# A nanobody against a hotdog fold thioesterase, mutation by mutation

We begin with a nanobody of 125 residues, modelled with its CDR1 and CDR3 loops resting against a hotdog fold thioesterase from Erythrobacteraceae.

The target: MGAEFVSFDKDTNTVTINFTAPEVFITPRGSVQGGLVAGFLDETMGWAHTYSTNGEYSPLMLDVNFSLLRPVRQGPLVAKGTVIKAGKRIVFLSAELMEPDGTILARGTSTCIPTPNPGIDLSVPR

The starting nanobody: DVQLVESGGGLVQPGGSLRLSCAASGRTFSRQIMGWFRQAPGKAREFVVAIEGDGSTHDAVSLEGRFTISRDNAKNTVYLQINSLRPEDTAVYYCASRLPFPSKDYSGEKGWLYWGQGTLVTVSS

Modelled complex:
Amino acid sequence: MGAEFVSFDKDTNTVTINFTAPEVFITPRGSVQGGLVAGFLDETMGWAHTYSTNGEYSPLMLDVNFSLLRPVRQGPLVAKGTVIKAGKRIVFLSAELMEPDGTILARGTSTCIPTPNPGIDLSVPR
Amino acid sequence: DVQLVESGGGLVQPGGSLRLSCAASGRTFSRQIMGWFRQAPGKAREFVVAIEGDGSTHDAVSLEGRFTISRDNAKNTVYLQINSLRPEDTAVYYCASRLPFPSKDYSGEKGWLYWGQGTLVTVSS
Repeated sequence: MGAEFVSFDKDTNTVTINFTAPEVFITPRGSVQGGLVAGFLDETMGWAHTYSTNGEYSPLMLDVNFSLLRPVRQGPLVAKGTVIKAGKRIVFLSAELMEPDGTILARGTSTCIPTPNPGIDLSVPR
Repeated sequence: DVQLVESGGGLVQPGGSLRLSCAASGRTFSRQIMGWFRQAPGKAREFVVAIEGDGSTHDAVSLEGRFTISRDNAKNTVYLQINSLRPEDTAVYYCASRLPFPSKDYSGEKGWLYWGQGTLVTVSS
């Protein structure tokens, strides 16, 4: 996905990630296929949750809802993911995908279950 | 939240060696990428070296391998061994941490989430 971590704001629980939409993602109509746009949003929301827990948890996504507002073109993209509400059992997430100038291209929301991060905790048998 | 506390700075002579320590708090130390930055007077803070949870290291090319990072996950501590000290190594040295991410560009400050307050190293005759 060409993802590059930019920052995480601890006060707002918001992650910023740069993506580059490669030519291979582009349909004949000149835009990124909608399912791949949802992938940018989903990945961003997952990192927002992971960073908000300092890597102790990763999300098990229960749903992903998204709206495509404008065509997504090849090239640089900016995504912002936010933890909207972090309950003990259910966490609510949102994300926006933008051009570098801030023009919003797509939005998404998700609910998830916080799950202990097994990839970081490799020394623990289970 | 992670709290980082550096120690071991001080006045040393050129050609000497120094070991800096960084004590980290939190349950996630073994998952963190740890690193050292430094800021010389009047200059931007620059990347020195990083170490991943598995012990893999990444050095700034310009520092000629004089800086060696290590970590002790049992003690939640990261070390920076500085050898063959030169006057231009005079700087405040900062310990920092970040979470793993697929891209491994460690040189930018924005990717590092937690910072210590720094420890001063002065190299002077």

Numbering runs sequentially along each chain, not by an antibody scheme. Every structure and every effect on binding came from a computer prediction, and nothing was measured.

In CDR1, the binder's Arg27 formed a salt bridge with target Glu56, while its Thr28 and Gln32 hydrogen-bonded to target Asn54. In CDR3, Leu99, Pro102 and Leu113 covered a target patch around Trp47 and Tyr51, and the binder's Phe101 reached the target's N-terminal segment. This design was our first lead.

## Glutamine 32 to arginine

The first design changed glutamine 32 to arginine, replacing a hydrogen-bond partner of target Asn54. Against the target, it was predicted to perform better than the start, and it became the current lead.

Arg32 still bonded to Asn54, although binder Thr28 no longer did. The binder's Arg27 now reached target Leu122, and its Arg31 bonded to the backbone of target Pro118. The gain may therefore reflect CDR1 settling against the target's C-terminal loop.

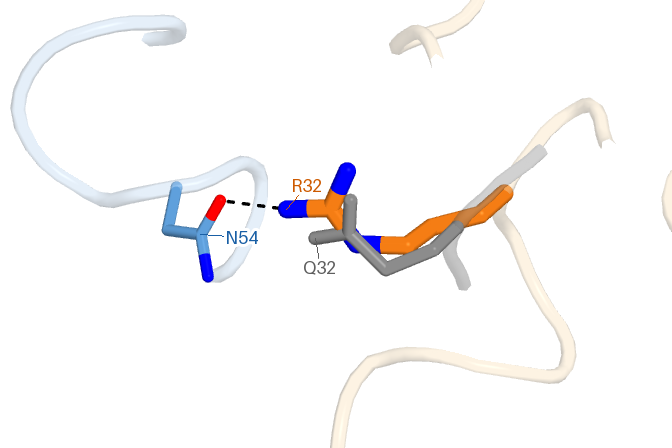
Glutamine 32 to arginine beside target Asn54, with the old side chain gray, the new one orange and the target blue. These views use one predicted model apiece and draw its polar contacts as dashes; the text counts only contacts that most of the models share.

## Arginine 31 to isoleucine

Next came arginine 31 to isoleucine. Besides its bond to target Pro118, the arginine had leaned on target Ile120. The prediction gave reason to expect stronger binding, and the mutation was carried forward.

Ile31 lay against target Gly55 and Ile120, and binder Thr28 also met Ile120. A branched hydrocarbon probably suited this nonpolar spot well enough to outweigh the lost hydrogen bond.

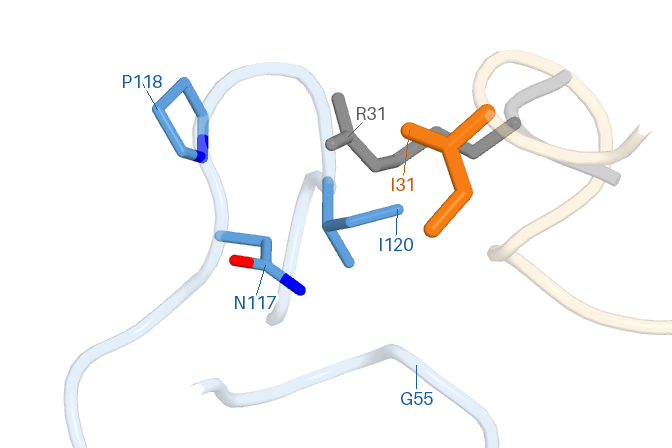
Arginine 31 to isoleucine, with target Gly55, Asn117, Pro118 and Ile120.

## Threonine 28 to leucine and proline 102 to arginine

This design paired threonine 28 to leucine with proline 102 to arginine. The threonine had touched target Glu56 and Ile120, and the proline target Trp47. Relative to the current lead, predicted binding deteriorated, and neither mutation was kept.

Arg102 met target Ala3 and formed a salt bridge with Glu43. However, Leu28 lost Ile120, and binder Arg27 lost its bonds to the backbone of target Leu122 and Val124. Those losses may have outweighed the gains, though neither mutation could be singled out.

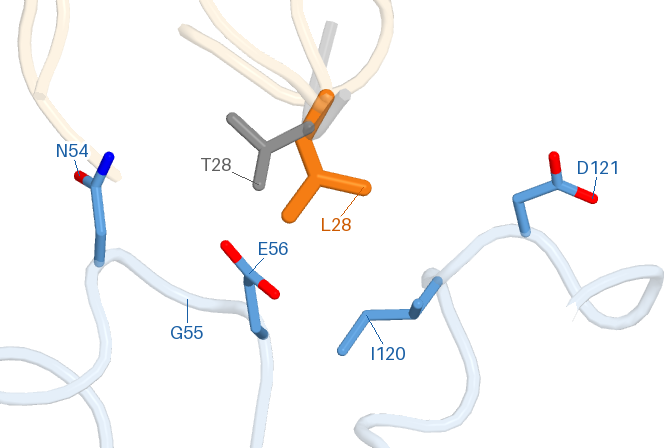
Threonine 28 to leucine, with target Asn54, Glu56 and Ile120.

## Leucine 99 to phenylalanine

In CDR3, leucine 99 to phenylalanine replaced a side chain nestled against target Tyr51, Asn54 and Gly55. Modelled engagement of the target waned sharply, so the leucine stayed.

The variant could not be placed reliably, leaving no contacts to interpret. Perhaps a rigid ring was too bulky for the space.

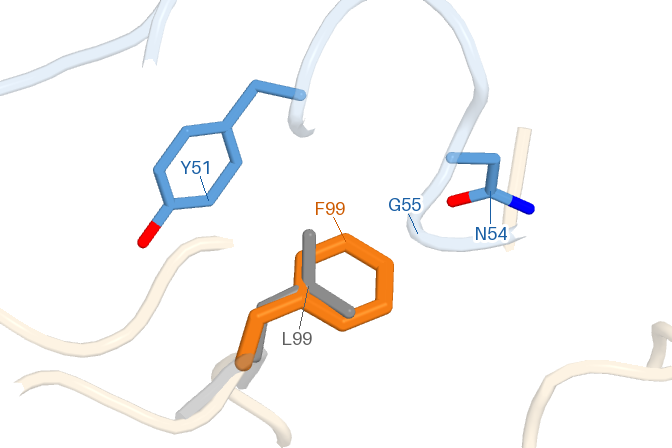
Leucine 99 to phenylalanine, with target Tyr51, Asn54 and Gly55.

## Arginine 27 to tyrosine

Then came arginine 27 to tyrosine. The arginine had paired with target Glu56 and bonded to the backbone of Leu122 and Val124, while lying near the target's like-charged Arg126. Taken on its own, the mutation appeared to disfavor predicted binding strongly and was dropped.

Tyr27 found no lasting partner, and the binder's Asp1, Thr28 and Ser30 lost contacts too. The arginine's charge and reach probably anchored the surrounding loop.

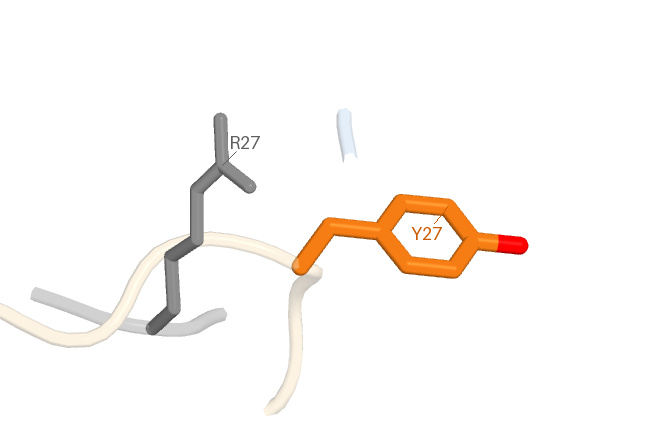
Arginine 27 to tyrosine, with the old binder laid onto the new pose and no target residue near enough to draw.

## Isoleucine 31 to glycine and leucine 113 to tyrosine

Here isoleucine 31 to glycine accompanied leucine 113 to tyrosine. The isoleucine had contacted target Gly55 and Ile120, and the leucine target Phe5 and Tyr51. Against the target, this design was predicted to perform far worse than the current lead, which stood.

No dependable arrangement emerged. Lost packing at position 31 or crowding at position 113 could each have contributed.

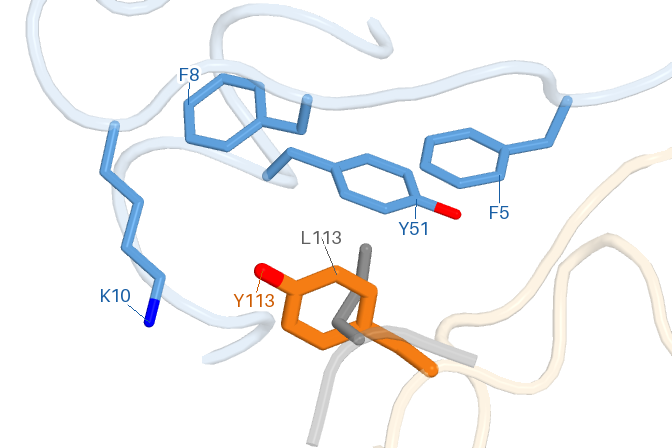
Leucine 113 to tyrosine, with target Phe5, Phe8, Lys10 and Tyr51.

## Lysine 110 to arginine and tryptophan 112 to tyrosine

Another design combined lysine 110 to arginine with tryptophan 112 to tyrosine. The lysine had grazed target Glu4, Phe5 and Val6, and the tryptophan had no consistent target contact. There was reason to expect much stronger binding, and this became the current lead.

Arg110 formed a salt bridge with Glu4 and rested on Val6, while Tyr112 still had no regular partner. The salt bridge was the visible change, but this design could not tell us which mutation mattered.

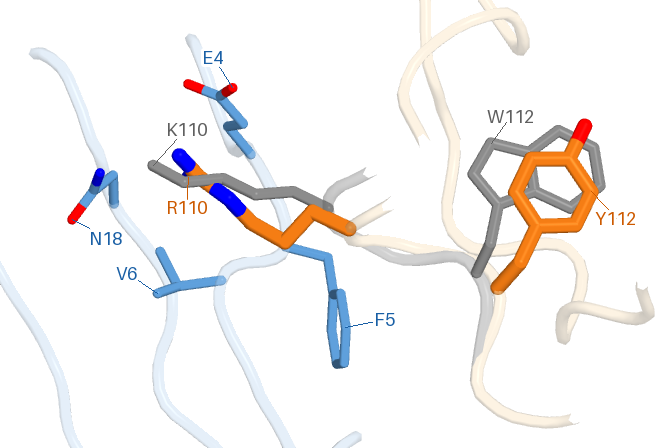
Lysine 110 to arginine and tryptophan 112 to tyrosine, with target Glu4, Phe5, Val6 and Asn18.

## Serine 30 to arginine and isoleucine 31 to lysine

Back in CDR1, serine 30 to arginine came with isoleucine 31 to lysine. The serine had bonded to the backbone of target Gly119, and the isoleucine had touched target Gly55 and Ile120. Computed binding deteriorated greatly, and both were discarded.

Arg30 held no stable contact, Lys31 met only Gly119, and the binder's Arg27 and Arg32 lost bonds to the target backbone. Long, charged side chains apparently fitted this stretch poorly, at least together.

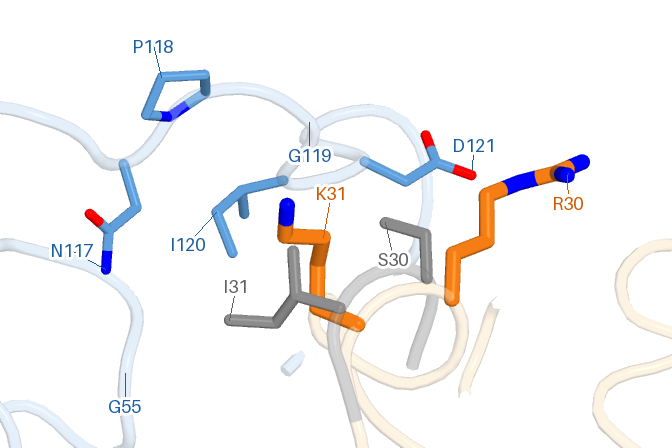
Serine 30 to arginine and isoleucine 31 to lysine, with target Gly55, Gly119 and Ile120.

## Arginine 32 to glutamine

Arginine 32 to glutamine restored the starting residue where the arginine had bonded to both the side chain and backbone of target Asn54. Predicted engagement waned, and arginine was retained.

Gln32 kept only the side-chain bond. Binder Thr28 regained its bond to Asn54, but binder Tyr114 lost its own. Arginine's longer reach probably allowed a fuller grip on this target loop.

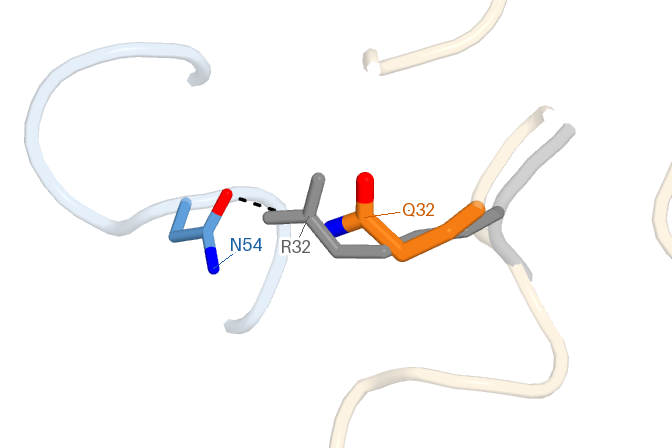
Arginine 32 to glutamine, with target Asn54.

## Proline 100 to isoleucine

Proline 100 to isoleucine altered a CDR3 residue that had lightly brushed target Trp47. By itself, the mutation appeared to disfavor modelled binding heavily, so it was left behind.

Ile100 brushed Trp47 just as lightly, but the binder shifted on the target. Local contacts did not explain the loss; proline's constrained backbone may have shaped the loop.

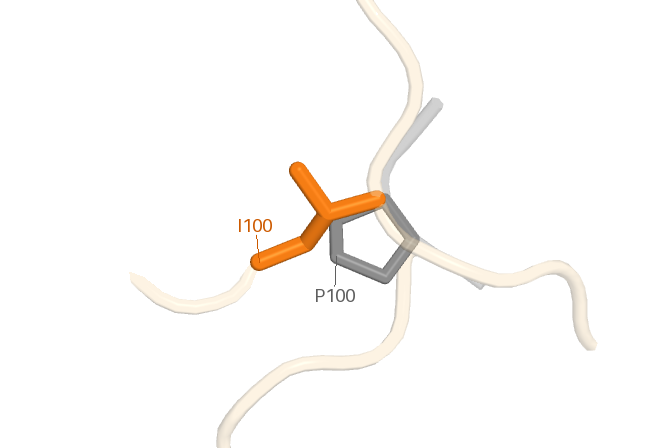
Proline 100 to isoleucine, with no target residue near enough to draw.

## Arginine 27 to phenylalanine

Arginine 27 to phenylalanine replaced the side chain lying among target Glu56, Leu122, Val124 and Arg126. This variant performed far worse than the current lead in the prediction and was set aside.

Phe27 only skimmed target Asn54 and Glu56, the binder moved, and its Thr28 came away from target Glu56 and Ile120. A phenyl ring offers neither charge nor hydrogen-bond donors, which likely explains the loss.

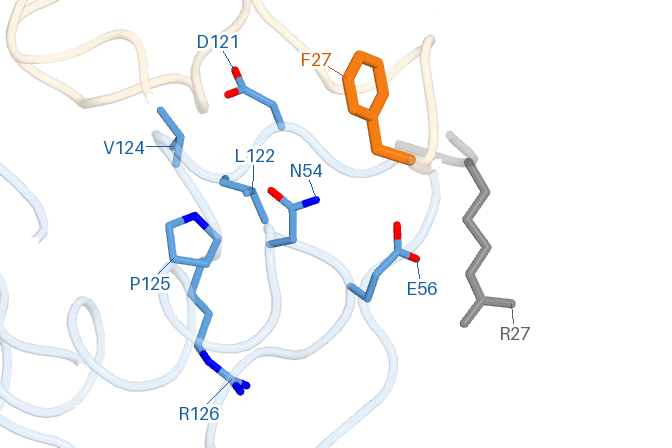
Arginine 27 to phenylalanine, with target Asn54, Glu56, Leu122, Val124 and Arg126.

## Arginine 110 to glycine

Arginine 110 to glycine removed the side chain that had paired with target Glu4 and touched Val6. There was reason to expect neither stronger nor weaker binding, and the current lead kept its arginine.

Gly110 made only glancing contact with target Phe5 and Val6, so the salt bridge seemed dispensable. The earlier gain may have come from binder Tyr112 or from losing the lysine, but neither was tested alone.

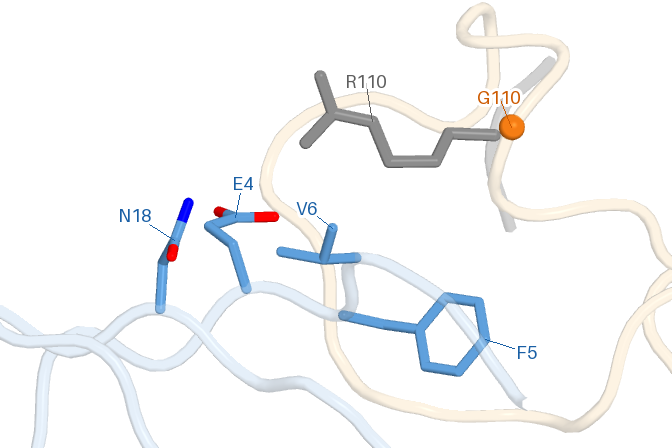
Arginine 110 to glycine, with target Glu4, Phe5, Val6 and Asn18.

## Phenylalanine 101 to tyrosine

Phenylalanine 101 to tyrosine added a hydroxyl to a ring surrounded by target Ala3, Glu4, Phe5, Ile17 and Trp47. Relative to the current lead, predicted binding declined, and phenylalanine remained.

Tyr101 lay instead against target Trp47 and Thr50, with a backbone bond to Tyr51, while binder Pro102 took over the N-terminal contacts. The largely nonpolar pocket may have accommodated the hydroxyl poorly, forcing a rearrangement.

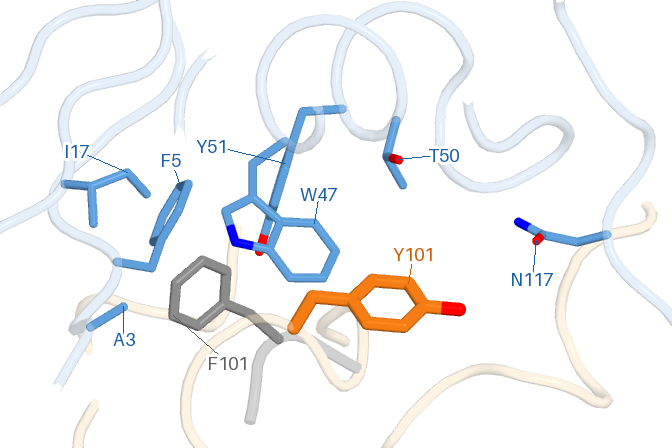
Phenylalanine 101 to tyrosine, with target Phe5, Ile17, Trp47, Thr50 and Tyr51.

## Threonine 28 to leucine

Threonine 28 to leucine now appeared alone, at the position touching target Glu56 and Ile120. Computed engagement fell steeply, and the mutation was rejected.

No trustworthy placement was found. Leucine was thus unfavorable without any change at position 102, possibly because this spot suited a smaller, more polar side chain.

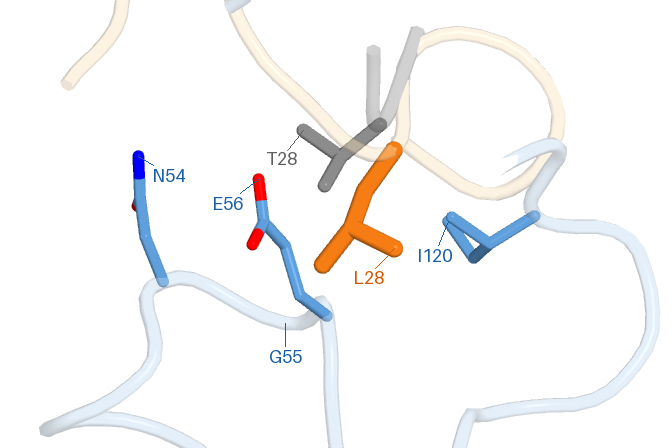
Threonine 28 to leucine, laid onto the earlier design's pose, with target Asn54, Gly55, Glu56 and Ile120.

## Arginine 27 to tryptophan

Arginine 27 to tryptophan exchanged the partner of target Glu56 and of the target's C-terminal backbone. Taken alone, it appeared to weaken predicted binding greatly and was not adopted.

Trp27 touched Glu56 without a salt bridge, the backbone bonds were gone, and binder Thr28 lost target Ile120. As with the other aromatics, bulk seemed no substitute for arginine's polar chemistry.

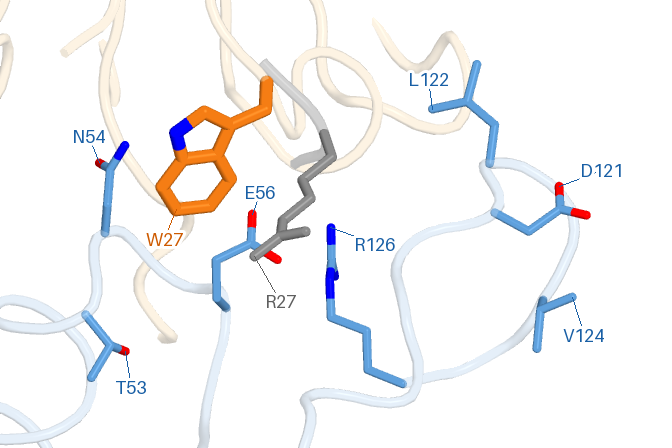
Arginine 27 to tryptophan, with target Glu56, Leu122, Val124 and Arg126.

## Glycine 111 to methionine

Glycine 111 to methionine added a side chain where CDR3 had faintly touched target Phe5. Against the target, the design was predicted to fare far worse than the current lead, so glycine stayed.

Met111 did settle against Phe5, so the contacts left the loss unexplained. The loop may have needed a backbone shape that glycine adopts more easily.

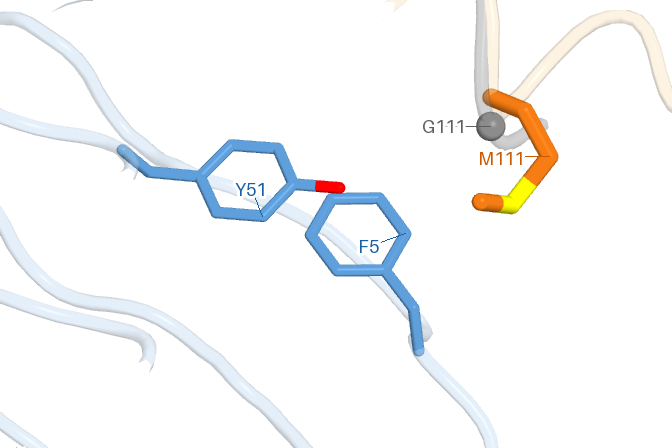
Glycine 111 to methionine, with target Phe5 and Tyr51.

## Glycine 26 to glutamate

Glycine 26 to glutamate changed a CDR1 position with no persistent target contact. The prediction gave reason to expect weaker binding, and the current lead was unchanged.

Glu26 hydrogen-bonded to target Asn54 but sat near target Glu56. Charge repulsion, or the loss of glycine's flexibility, may have cost more than the bond supplied.

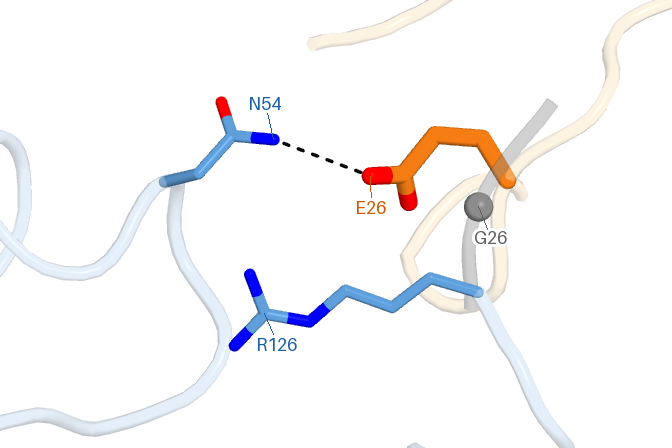
Glycine 26 to glutamate, with target Asn54 and Arg126.

## Phenylalanine 101 to glycine

Phenylalanine 101 to glycine removed the ring from among target Ala3, Glu4, Phe5, Ile17 and Trp47. Relative to the current lead, predicted binding persisted about unchanged, and the mutation was not carried forward.

Gly101 scarcely met the target, but the backbones of binder Leu99 and Pro100 bonded to target Tyr51, and Pro100 pressed against Trp47. These contacts may have compensated for the ring.

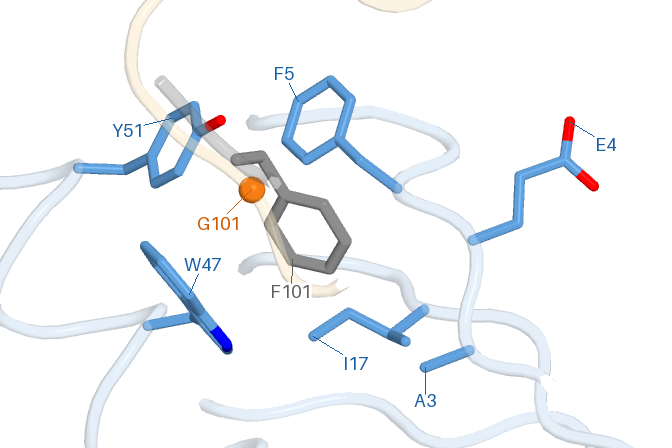
Phenylalanine 101 to glycine, with target Ala3, Glu4, Phe5, Ile17, Trp47 and Tyr51.

## The resulting design and what this target wants

The best design carried glutamine 32 to arginine, arginine 31 to isoleucine, lysine 110 to arginine and tryptophan 112 to tyrosine. It was predicted to bind far better than the start, with a confidently modelled interface.

Its sequence: DVQLVESGGGLVQPGGSLRLSCAASGRTFSIRIMGWFRQAPGKAREFVVAIEGDGSTHDAVSLEGRFTISRDNAKNTVYLQINSLRPEDTAVYYCASRLPFPSKDYSGERGYLYWGQGTLVTVSS

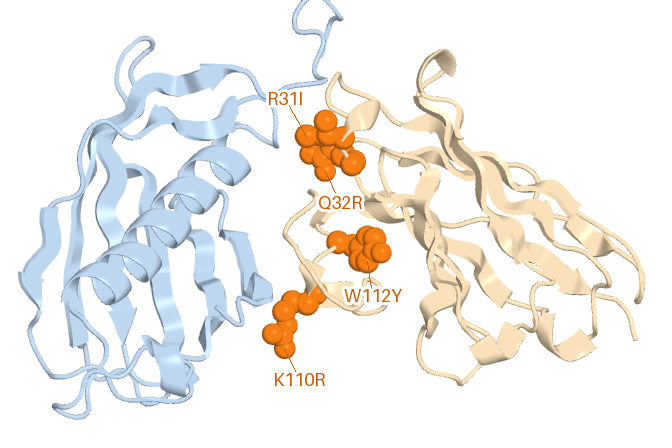
The whole final complex, with the target pale blue, the binder pale orange and the side chains that differ from the start as orange spheres.

So what should you take away? In CDR1, the predictions favored arginine at 27 for target Glu56 and the C-terminal backbone, and arginine at 32 for target Asn54. Between them, they favored a small threonine at 28 and a nonpolar isoleucine at 31 against target Ile120.

In CDR3, they favored leucine at 99 against target Tyr51, along with the binder's Pro100 and Gly111, probably for loop shape. The binder's Arg110 and Tyr112 helped as a pair, though the salt bridge appeared optional. Position 101 accepted phenylalanine or glycine more readily than tyrosine.

The predictions argued against aromatics at binder position 27, against the larger residues tried at 28, 99, 100 and 111, against glutamate at 26, and against positive charges at 30 and 31 together. Above all, they favored keeping CDR1 seated, since a new contact was no guarantee of better predicted binding.